Substitutions in a minibinder against an AsnC family transcriptional regulator

Target, an AsnC family regulator from Pseudomonadota (possibly one domain of it): MDKFDQRILALLRKNARLSVTAIAREVNLSRSAVSDRIRQLETSGVITGYHAQVASPQKPVKAFLELFYGESRCEEFAEQMRAFPEIKRCSGISGETDMLVYIEADSMERLIEIRAAIEQYPKMQRVKTHMVMKEWAF

Starting binder, 66 residues: GYSLSREEHEDLFDQFDSAFRNSPSIRERLIKFLKDAGIETAEGFAKWAKESPQEFADKMLEFLNQ

Predicted starting complex, target first:
């Protein structure tokens, strides 16, 4: 991957809807060269996908769960977390807490259901819930 | 210690009020949990939350961690 590929990727990270023409102008390549490079970045797996950020008309219930299970079981529990589409991120972390789980649920009832299910997993010792009250973007 | 703004308290209340109104099982658990405060109706729940927003927030976190 050369300097042109790196610049193309940086532009697409900021705005994936940029035209090939606009990218070509910015990096001083032909449209065909940019198109070919993007295709190669996609087929080689450097570009793994494209996603829209969509505003929610309904405010979700957001929470972090701290999981305590004592042994190194992060892979086992991460696999179980795949059962819940509301779980947006699982992180094995250092310190007393073993895993940090981020949830966006449509309702408080759904959050409570997910928490209860996680607490019932074999070998789960404790679940601690933190409601997200406010977020700052940087 | 994060201190909630009025809007943040209202959002938290709306989330729990929805659960109180729409889930009989959660409603019964909340009534039992709030027994010493004497909160037994949706109207009583709403009044308490608006009159005592910090106490409400603290008790709801406690409820979630039972």
């Amino acid at each position: 991957m050369d300097k042109f590929d790196q610049r193309i990727l940086a532009l697409l990270r900021k705005n994936a809807r940029l035209s090939v023409t606009a990218i070509a102008r910015e990096v001083n390549l032909s449209r065909s060269a940019v198109s070919d490079r993007i295709r190669q970045l996609e087929t080689s797996g450097v570009i793994t996908g494209y996603h829209a950020q969509v505003a929610s008309p309904q405010k979700p219930v957001k929470a972090f769960l701290e999981l305590f299970y004592g042994e190194s079981r992060c892979e086992e529990f991460a696999e179980q977390m795949r059962a819940f589409p509301e779980i947006k991120r699982c992180s094995g972390i250092s310190g007393e807490t073993d895993m940090l789980v981020y949830i966006e649920a449509d309702s408080m009832e759904r959050l409570i259901e997910i928490r209860a299910a996680i607490e019932q997993y074999p070998k789960m010792q404790r679940v601690k819930t933190h409601m997200v009250m406010k977020e700052w973007a940087f | 210690g994060y201190s909630l703004s009025r809007e943040e308290h209202e959002d938290l209340f709306d989330q729990f009020d929805s659960a109180f109104r729409n889930s009989p099982s959660i409603r019964e658990r909340l009534i039992k949990f709030l027994k010493d405060a004497g909160i037994e109706t949706a109207e009583g729940f709403a009044k308490w939350a608006k009159e005592s927003p910090q106490e409400f927030a603290d008790k709801m976190l406690e409820f979630l961690n039972q």

The target site combined nonpolar side chains (Val61, Met108, Ile112, Met131, Met133) with polar and charged ones (Lys59, Glu109, Arg115, Lys128, Thr129, Lys134). The binder met it with its N-terminal loop, helix 1, the turn into helix 2 and the end of helix 4. All substitutions were in the binder, and every residue numbered above 100 is the target's. Both the structures and the changes in binding were computed, and neither was checked by experiment.

1. The predicted consequence of F16L, I26L, R29M and L61A was much weaker binding. In the parent sequence (the best design so far), binder Phe16 lay against Met108 and Ile26 against Glu109 and Ile112, while Arg29 grazed Ile112 and Leu61 had no stable contact. The variant could not be placed reliably and was dropped. Shrinking Phe16 and Leu61 may have cost packing at the interface or within the binder.

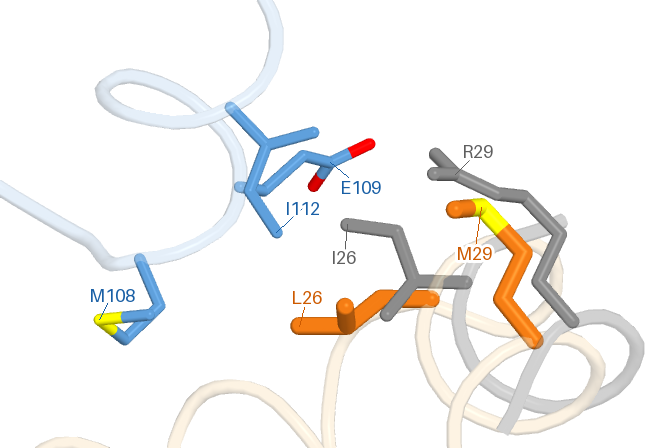
I26L and R29M near target Met108, Glu109 and Ile112, with old side chains gray, new ones orange and target residues blue. Dashes in these pictures mark polar contacts in a single prediction; the text counts only contacts that most of the models share.

2. With L12F, A19G, R29K and N65D, binding was expected to fall far below that of the parent sequence. Binder Ala19 had rested on Met108, Asn65 had hydrogen-bonded to the Thr129 backbone, and Leu12 and Arg29 had only brushed the target. No dependable complex emerged, though glycine could plausibly have loosened helix 1.

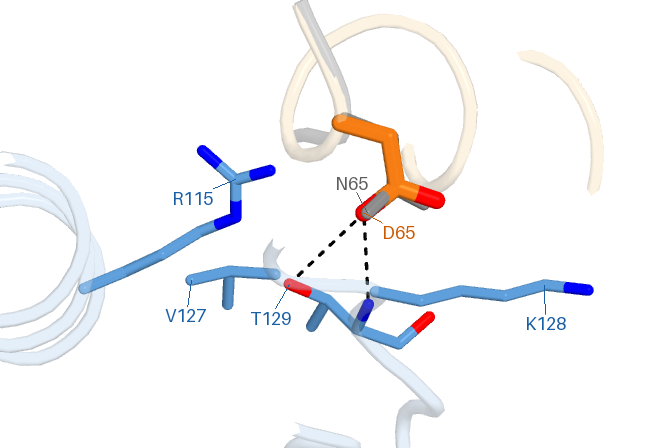
N65D beside target Arg115, Val127, Lys128 and Thr129.

3. It seemed that Y2I, L4V, A19L and F63N left predicted affinity much lower. Binder Tyr2 and Leu4 had covered Met133, Ala19 had met Met108, and Phe63 had hardly reached Ile112. The new contacts were uncertain. Less cover for Met133, crowding at position 19 or a destabilized helix 4 could each have contributed.

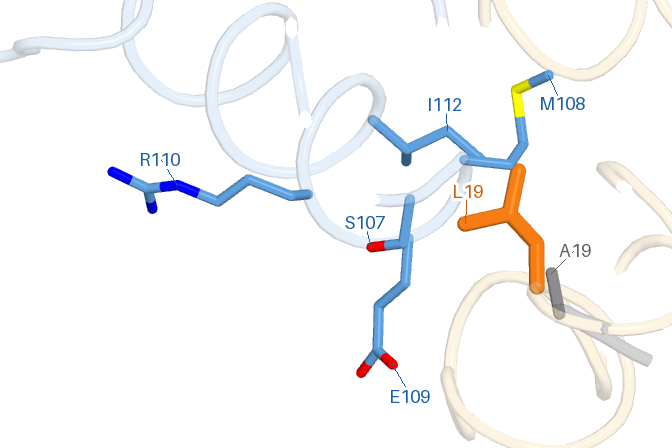
A19L overlaid on the parent pose, near target Met108, Glu109 and Ile112.

4. Y2F, E8D, H9Y and N65Q resulted in weaker predicted binding. Binder Tyr2 had contacted Met133, Glu8 had reached Met133 and Lys134, and Asn65 had sat against Lys128 and Thr129, while His9 had no regular partner. A longer amide at 65 might have disturbed the hydrogen bond to Thr129, but the variant's placement was too unsure to tell.

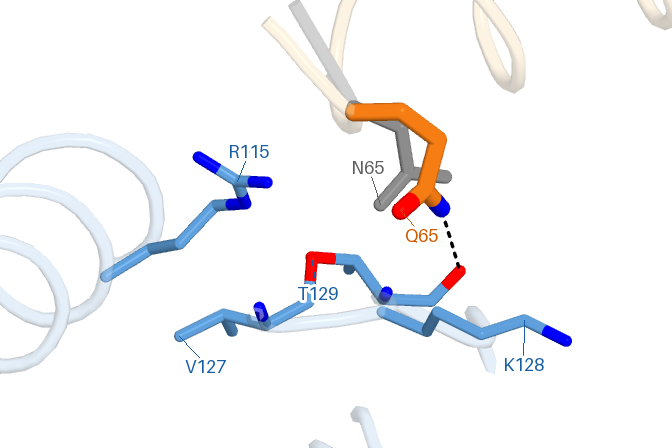
N65Q beside target Arg115, Lys128 and Thr129.

5. Once I26V and F63I were introduced, binding was expected to drop sharply. Binder Ile26 had leaned on Glu109 and Ile112, and Phe63 had skimmed Ile112. Both replacements were smaller, and no clear binding mode remained. Since Phe63 scarcely met the target, its ring may have mattered more for the binder's own fold.

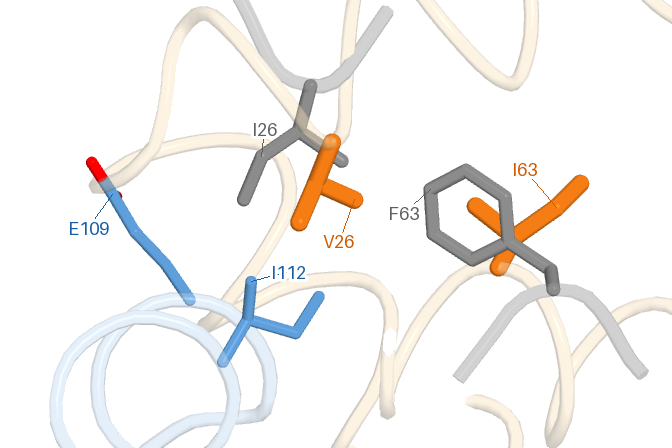
I26V and F63I overlaid on the parent pose, near target Glu109 and Ile112.

6. D11S, L12R, R29G and L64D appeared to leave computed affinity far lower. Binder Asp11 had formed a salt bridge with target Lys59, and Leu64 had nestled among Ile112, Thr129 and Met131, whereas Leu12 and Arg29 were marginal contacts. The variant found no convincing position. A carboxylate in the largely nonpolar surroundings of position 64 was one likely penalty.

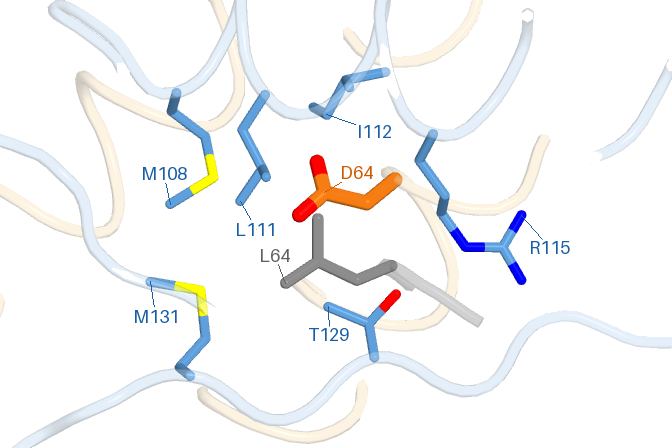
L64D overlaid on the parent pose, among target Ile112, Arg115, Thr129 and Met131.

7. The modelled consequence of E8D and N65D was roughly unchanged binding, so the starting design remained the parent sequence. Binder Asp65 kept the contacts of Asn65 and added a salt bridge to Arg115 and a further hydrogen bond to Thr129. However, Asp8 held Met133 without reaching Lys134, and Asp11 stopped packing against target Lys59. Gains and losses may have cancelled.

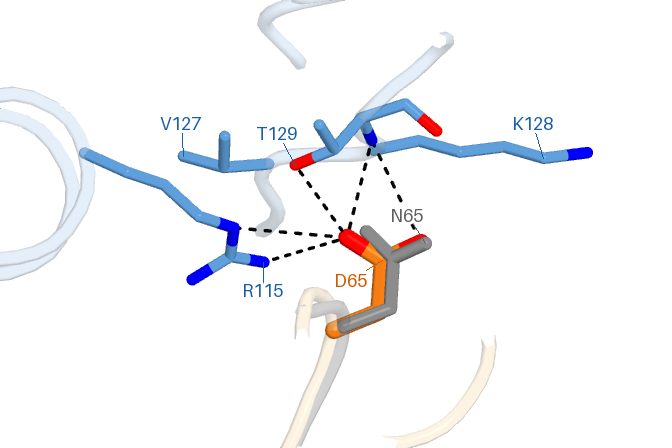
N65D with target Arg115, Val127, Lys128 and Thr129.

8. With L4F, F16I, L61F and L64F, binding was expected to decrease. Binder Leu4 had touched Met133, Phe16 had covered Met108, and Leu64 had fitted against Ile112, Thr129 and Met131, with Leu61 making no lasting contact. The new arrangement was unresolved. Added rings on neighbouring turns of helix 4 may have been too bulky.

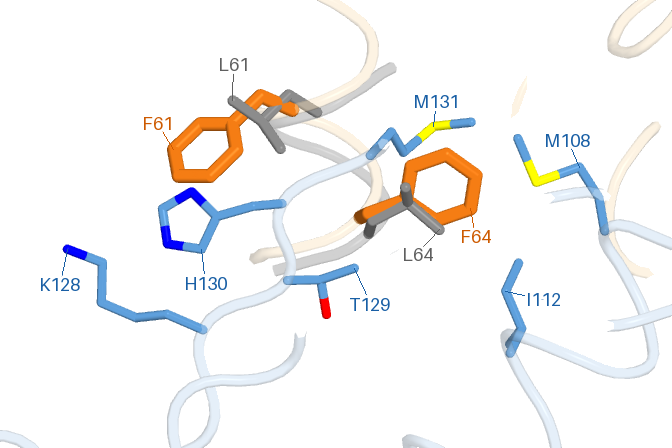
L64F and L61F near target Met108, Ile112, Thr129 and Met131.

9. It seemed that Q15W, I26V, L64I and N65D left predicted affinity higher, and this variant became the parent sequence. Binder Gln15 had touched only target Val61. Trp15 also spread over Met108, Met131 and Met133 and hydrogen-bonded to the target's Lys59 backbone. Ile64 exchanged Ile112 for Met108, Asp65 again paired with Arg115, and Val26 kept the partners of Ile26. Flexible methionines pack well around aromatic rings, which makes the indole an attractive explanation, although it was not tested alone.

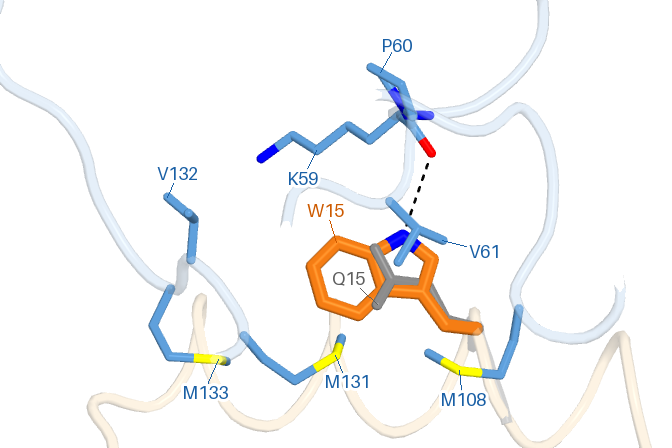
Q15W among target Lys59, Val61, Met108, Met131 and Met133.

10. The predicted effect of W15E and I64L was weakened binding. Binder Glu15 retained only target Val61, giving up the methionines and the backbone hydrogen bond, while Leu64 returned from Met108 to Ile112. A new hydrogen bond from binder Ser23 to Glu109 apparently did not make up for the lost nonpolar burial.

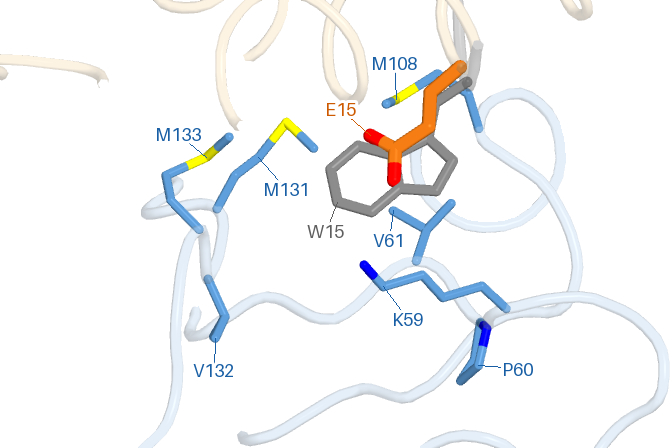
W15E among target Lys59, Val61, Met108, Met131 and Met133.

11. Once D11M and D17T were made, binding was expected to increase, and both were carried forward. Binder Met11 gave up the salt bridge to target Lys59 and settled against Met133, which Leu12 now also engaged. Position 17 had no consistent contact before or after. Enclosing Met133 may have been worth more than the ion pair, though an indirect effect of Thr17 could not be excluded.

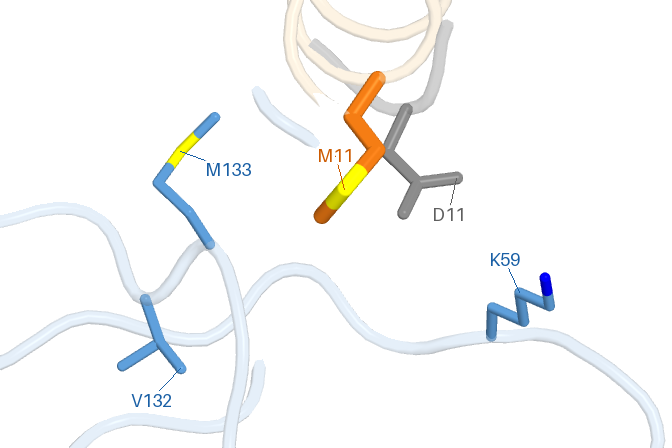
D11M near target Lys59, Val132 and Met133.

12. F16E, A19L, R29V and I64T appeared to leave modelled affinity much lower. Binder Phe16 and Ile64 had both pressed on Met108, Ala19 had adjoined Glu109, and Arg29 had just reached Ile112. No trustworthy complex was obtained. Charged or polar groups at 16 and 64 probably suited the methionine surface poorly.

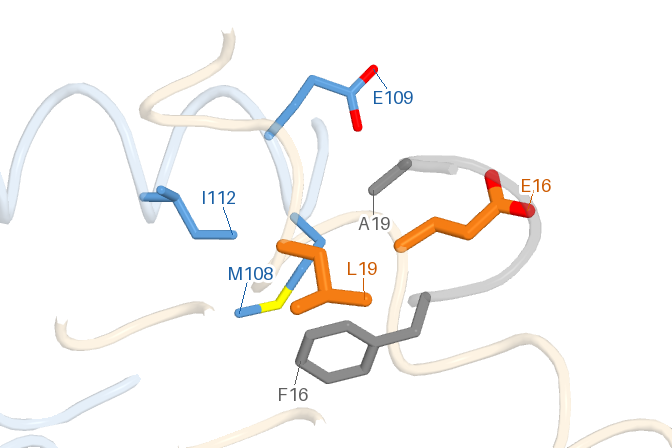
F16E and A19L overlaid on the parent pose, near target Met108, Glu109 and Ile112.

13. The computed consequence of E8D, H9L, F20Y and D36G was stronger binding, and the variant became the parent sequence. Binder Asp8 touched Met133 as Glu8 had, and positions 9, 20 and 36 had no persistent target contact in either form. Elsewhere, binder Tyr2 gained packing against Met133 and Ala19 against Met108. The binder may have seated itself differently, but contacts at the substituted positions did not explain the gain.

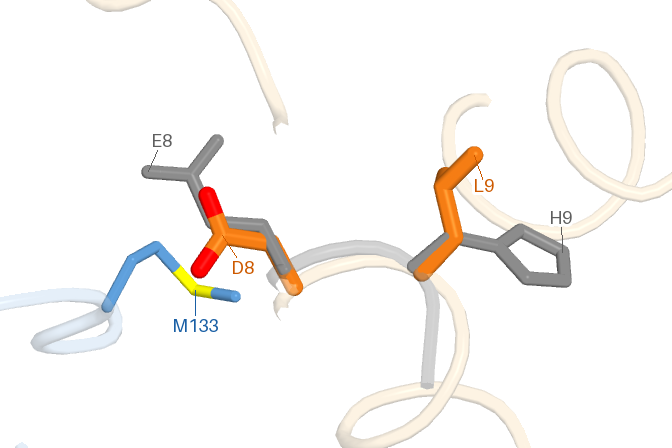
E8D and H9L with target Met133.

14. With D8E, M11D, W15R and D65N, binding was expected to decline steeply. Binder Arg15 kept target Val61 and Met108 and hydrogen-bonded to the backbone of target Lys59 and Pro60, but it lost Met131 and Met133 and brought positive charge close to that lysine. Asp11 traded Met133 for its old salt bridge, Glu8 made only glancing contact, and Asn65 lost the links to Arg115 and Thr129. Binder Leu12 and Phe16 picked up Met131, yet Leu12 left Met133, Ile64 left Met108, and Arg29 approached the like-charged Arg115. The new polar bonds seemed a poor exchange for these losses.

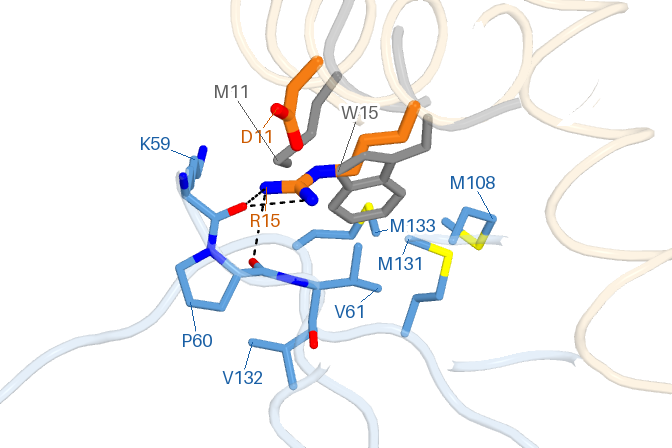
W15R and M11D among target Lys59, Pro60, Val61, Met108 and Met133.

15. It seemed that D8M and F16E left predicted affinity far lower. Binder Asp8 had lain against Met133 and Phe16 against Met108, and their replacements could not be located with confidence. As in variant 12, exchanging an aromatic ring for a charge beside Met108 was the more obvious suspect.

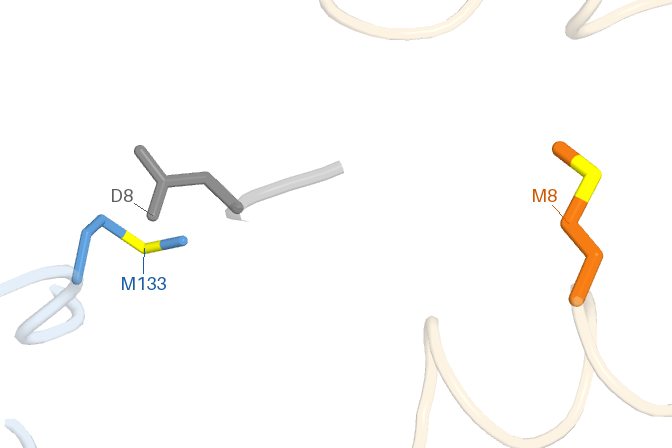
D8M overlaid on the parent pose, beside target Met133.

16. Y2E and M11A led to greatly weakened binding in the prediction. Binder Tyr2 had rested on Met133 and Lys134, and Met11 on Met133. The variant had no well-defined binding mode. Glutamate might in principle pair with Lys134, but both substitutions removed nonpolar surface around Met133, which probably mattered more.

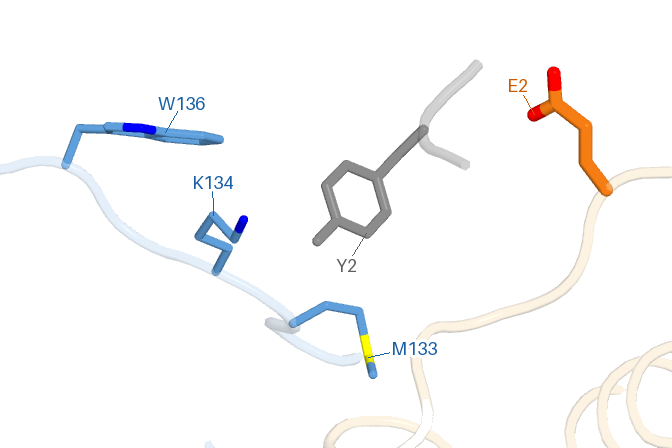
Y2E overlaid on the parent pose, near target Met133, Lys134 and Trp136.

17. Once L12S and F16L were introduced, binding was expected to fall far short of the parent sequence. Binder Leu12 had engaged Met133 and Phe16 had engaged Met108, and no reliable contacts could be read afterwards. Serine offers little nonpolar surface, and leucine may not have replaced the broad face of a ring.

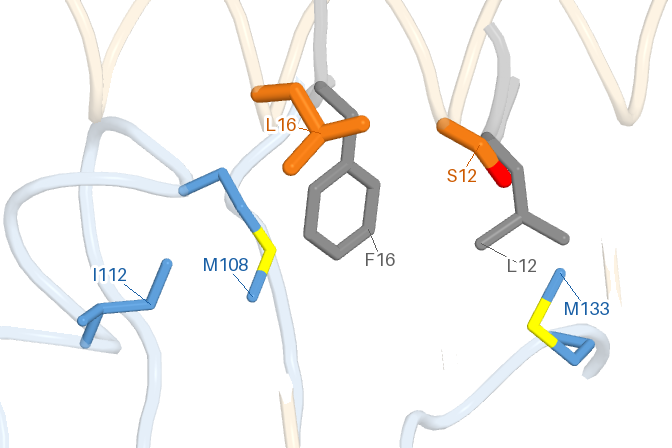
F16L and L12S overlaid on the parent pose, near target Met108, Ile112 and Met133.

18. Y2Q, S23K, I64S and D65Q appeared to leave computed affinity much lower. Binder Tyr2 had contacted Met133 and Lys134, Ser23 had met Glu109, Ile64 had sat among Met108, Thr129 and Met131, and Asp65 had paired with Arg115. The variant's position was doubtful. Losing nonpolar bulk and the acidic group presumably outweighed any attraction between Lys23 and Glu109.

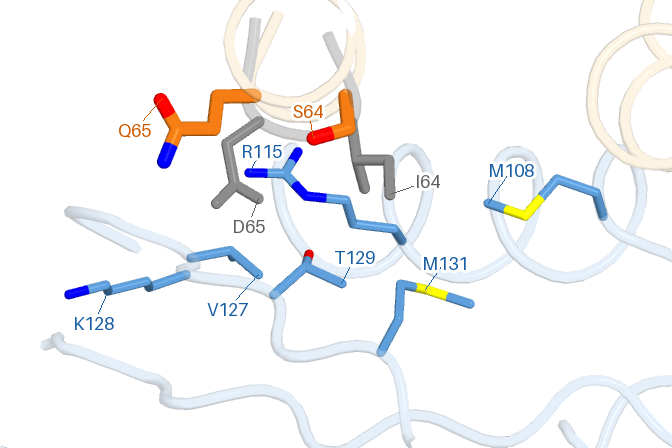
D65Q and I64S overlaid on the parent pose, near target Met108, Arg115, Thr129 and Met131.

The best design overall was variant 13, which had a confidently modelled interface and was predicted to bind far better than the start. It carried E8D, H9L, D11M, Q15W, D17T, F20Y, I26V, D36G, L64I and N65D.

Final sequence: GYSLSREDLEMLFDWFTSAYRNSPSVRERLIKFLKGAGIETAEGFAKWAKESPQEFADKMLEFIDQ

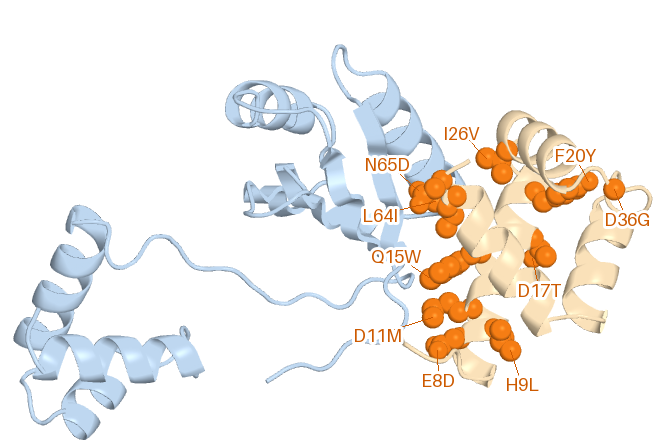
The final complex, with the target pale blue, the binder pale orange and side chains that differ from the start as orange spheres.

The predictions favored broad nonpolar cover of the target's methionines. On the binder, that meant a large aromatic, Trp15, spanning target Val61, Met108, Met131 and Met133, with Tyr2, Leu4, Met11 and Leu12 gathered around Met133. Binder Phe16 and the small Ala19 lay on Met108, and the aliphatic Leu61 and Ile64 on Met131. Compact Ser23 and Val26 met Glu109, with Val26 also reaching Ile112. The main polar anchor was the end of helix 4, where the Ile64 backbone bonded to Arg115 and the short, acidic Asp65 engaged both Arg115 and Thr129.

The predictions disfavored variants with charge at binder positions 15 or 16, polar residues at 12 or 64, or less cover for Met133. Every variant that replaced Tyr2, Phe16, Ala19, Arg29 or Phe63 also fared worse, whereas the salt bridge to target Lys59 appeared dispensable. Because substitutions always came in groups, these preferences for individual positions remain inferences.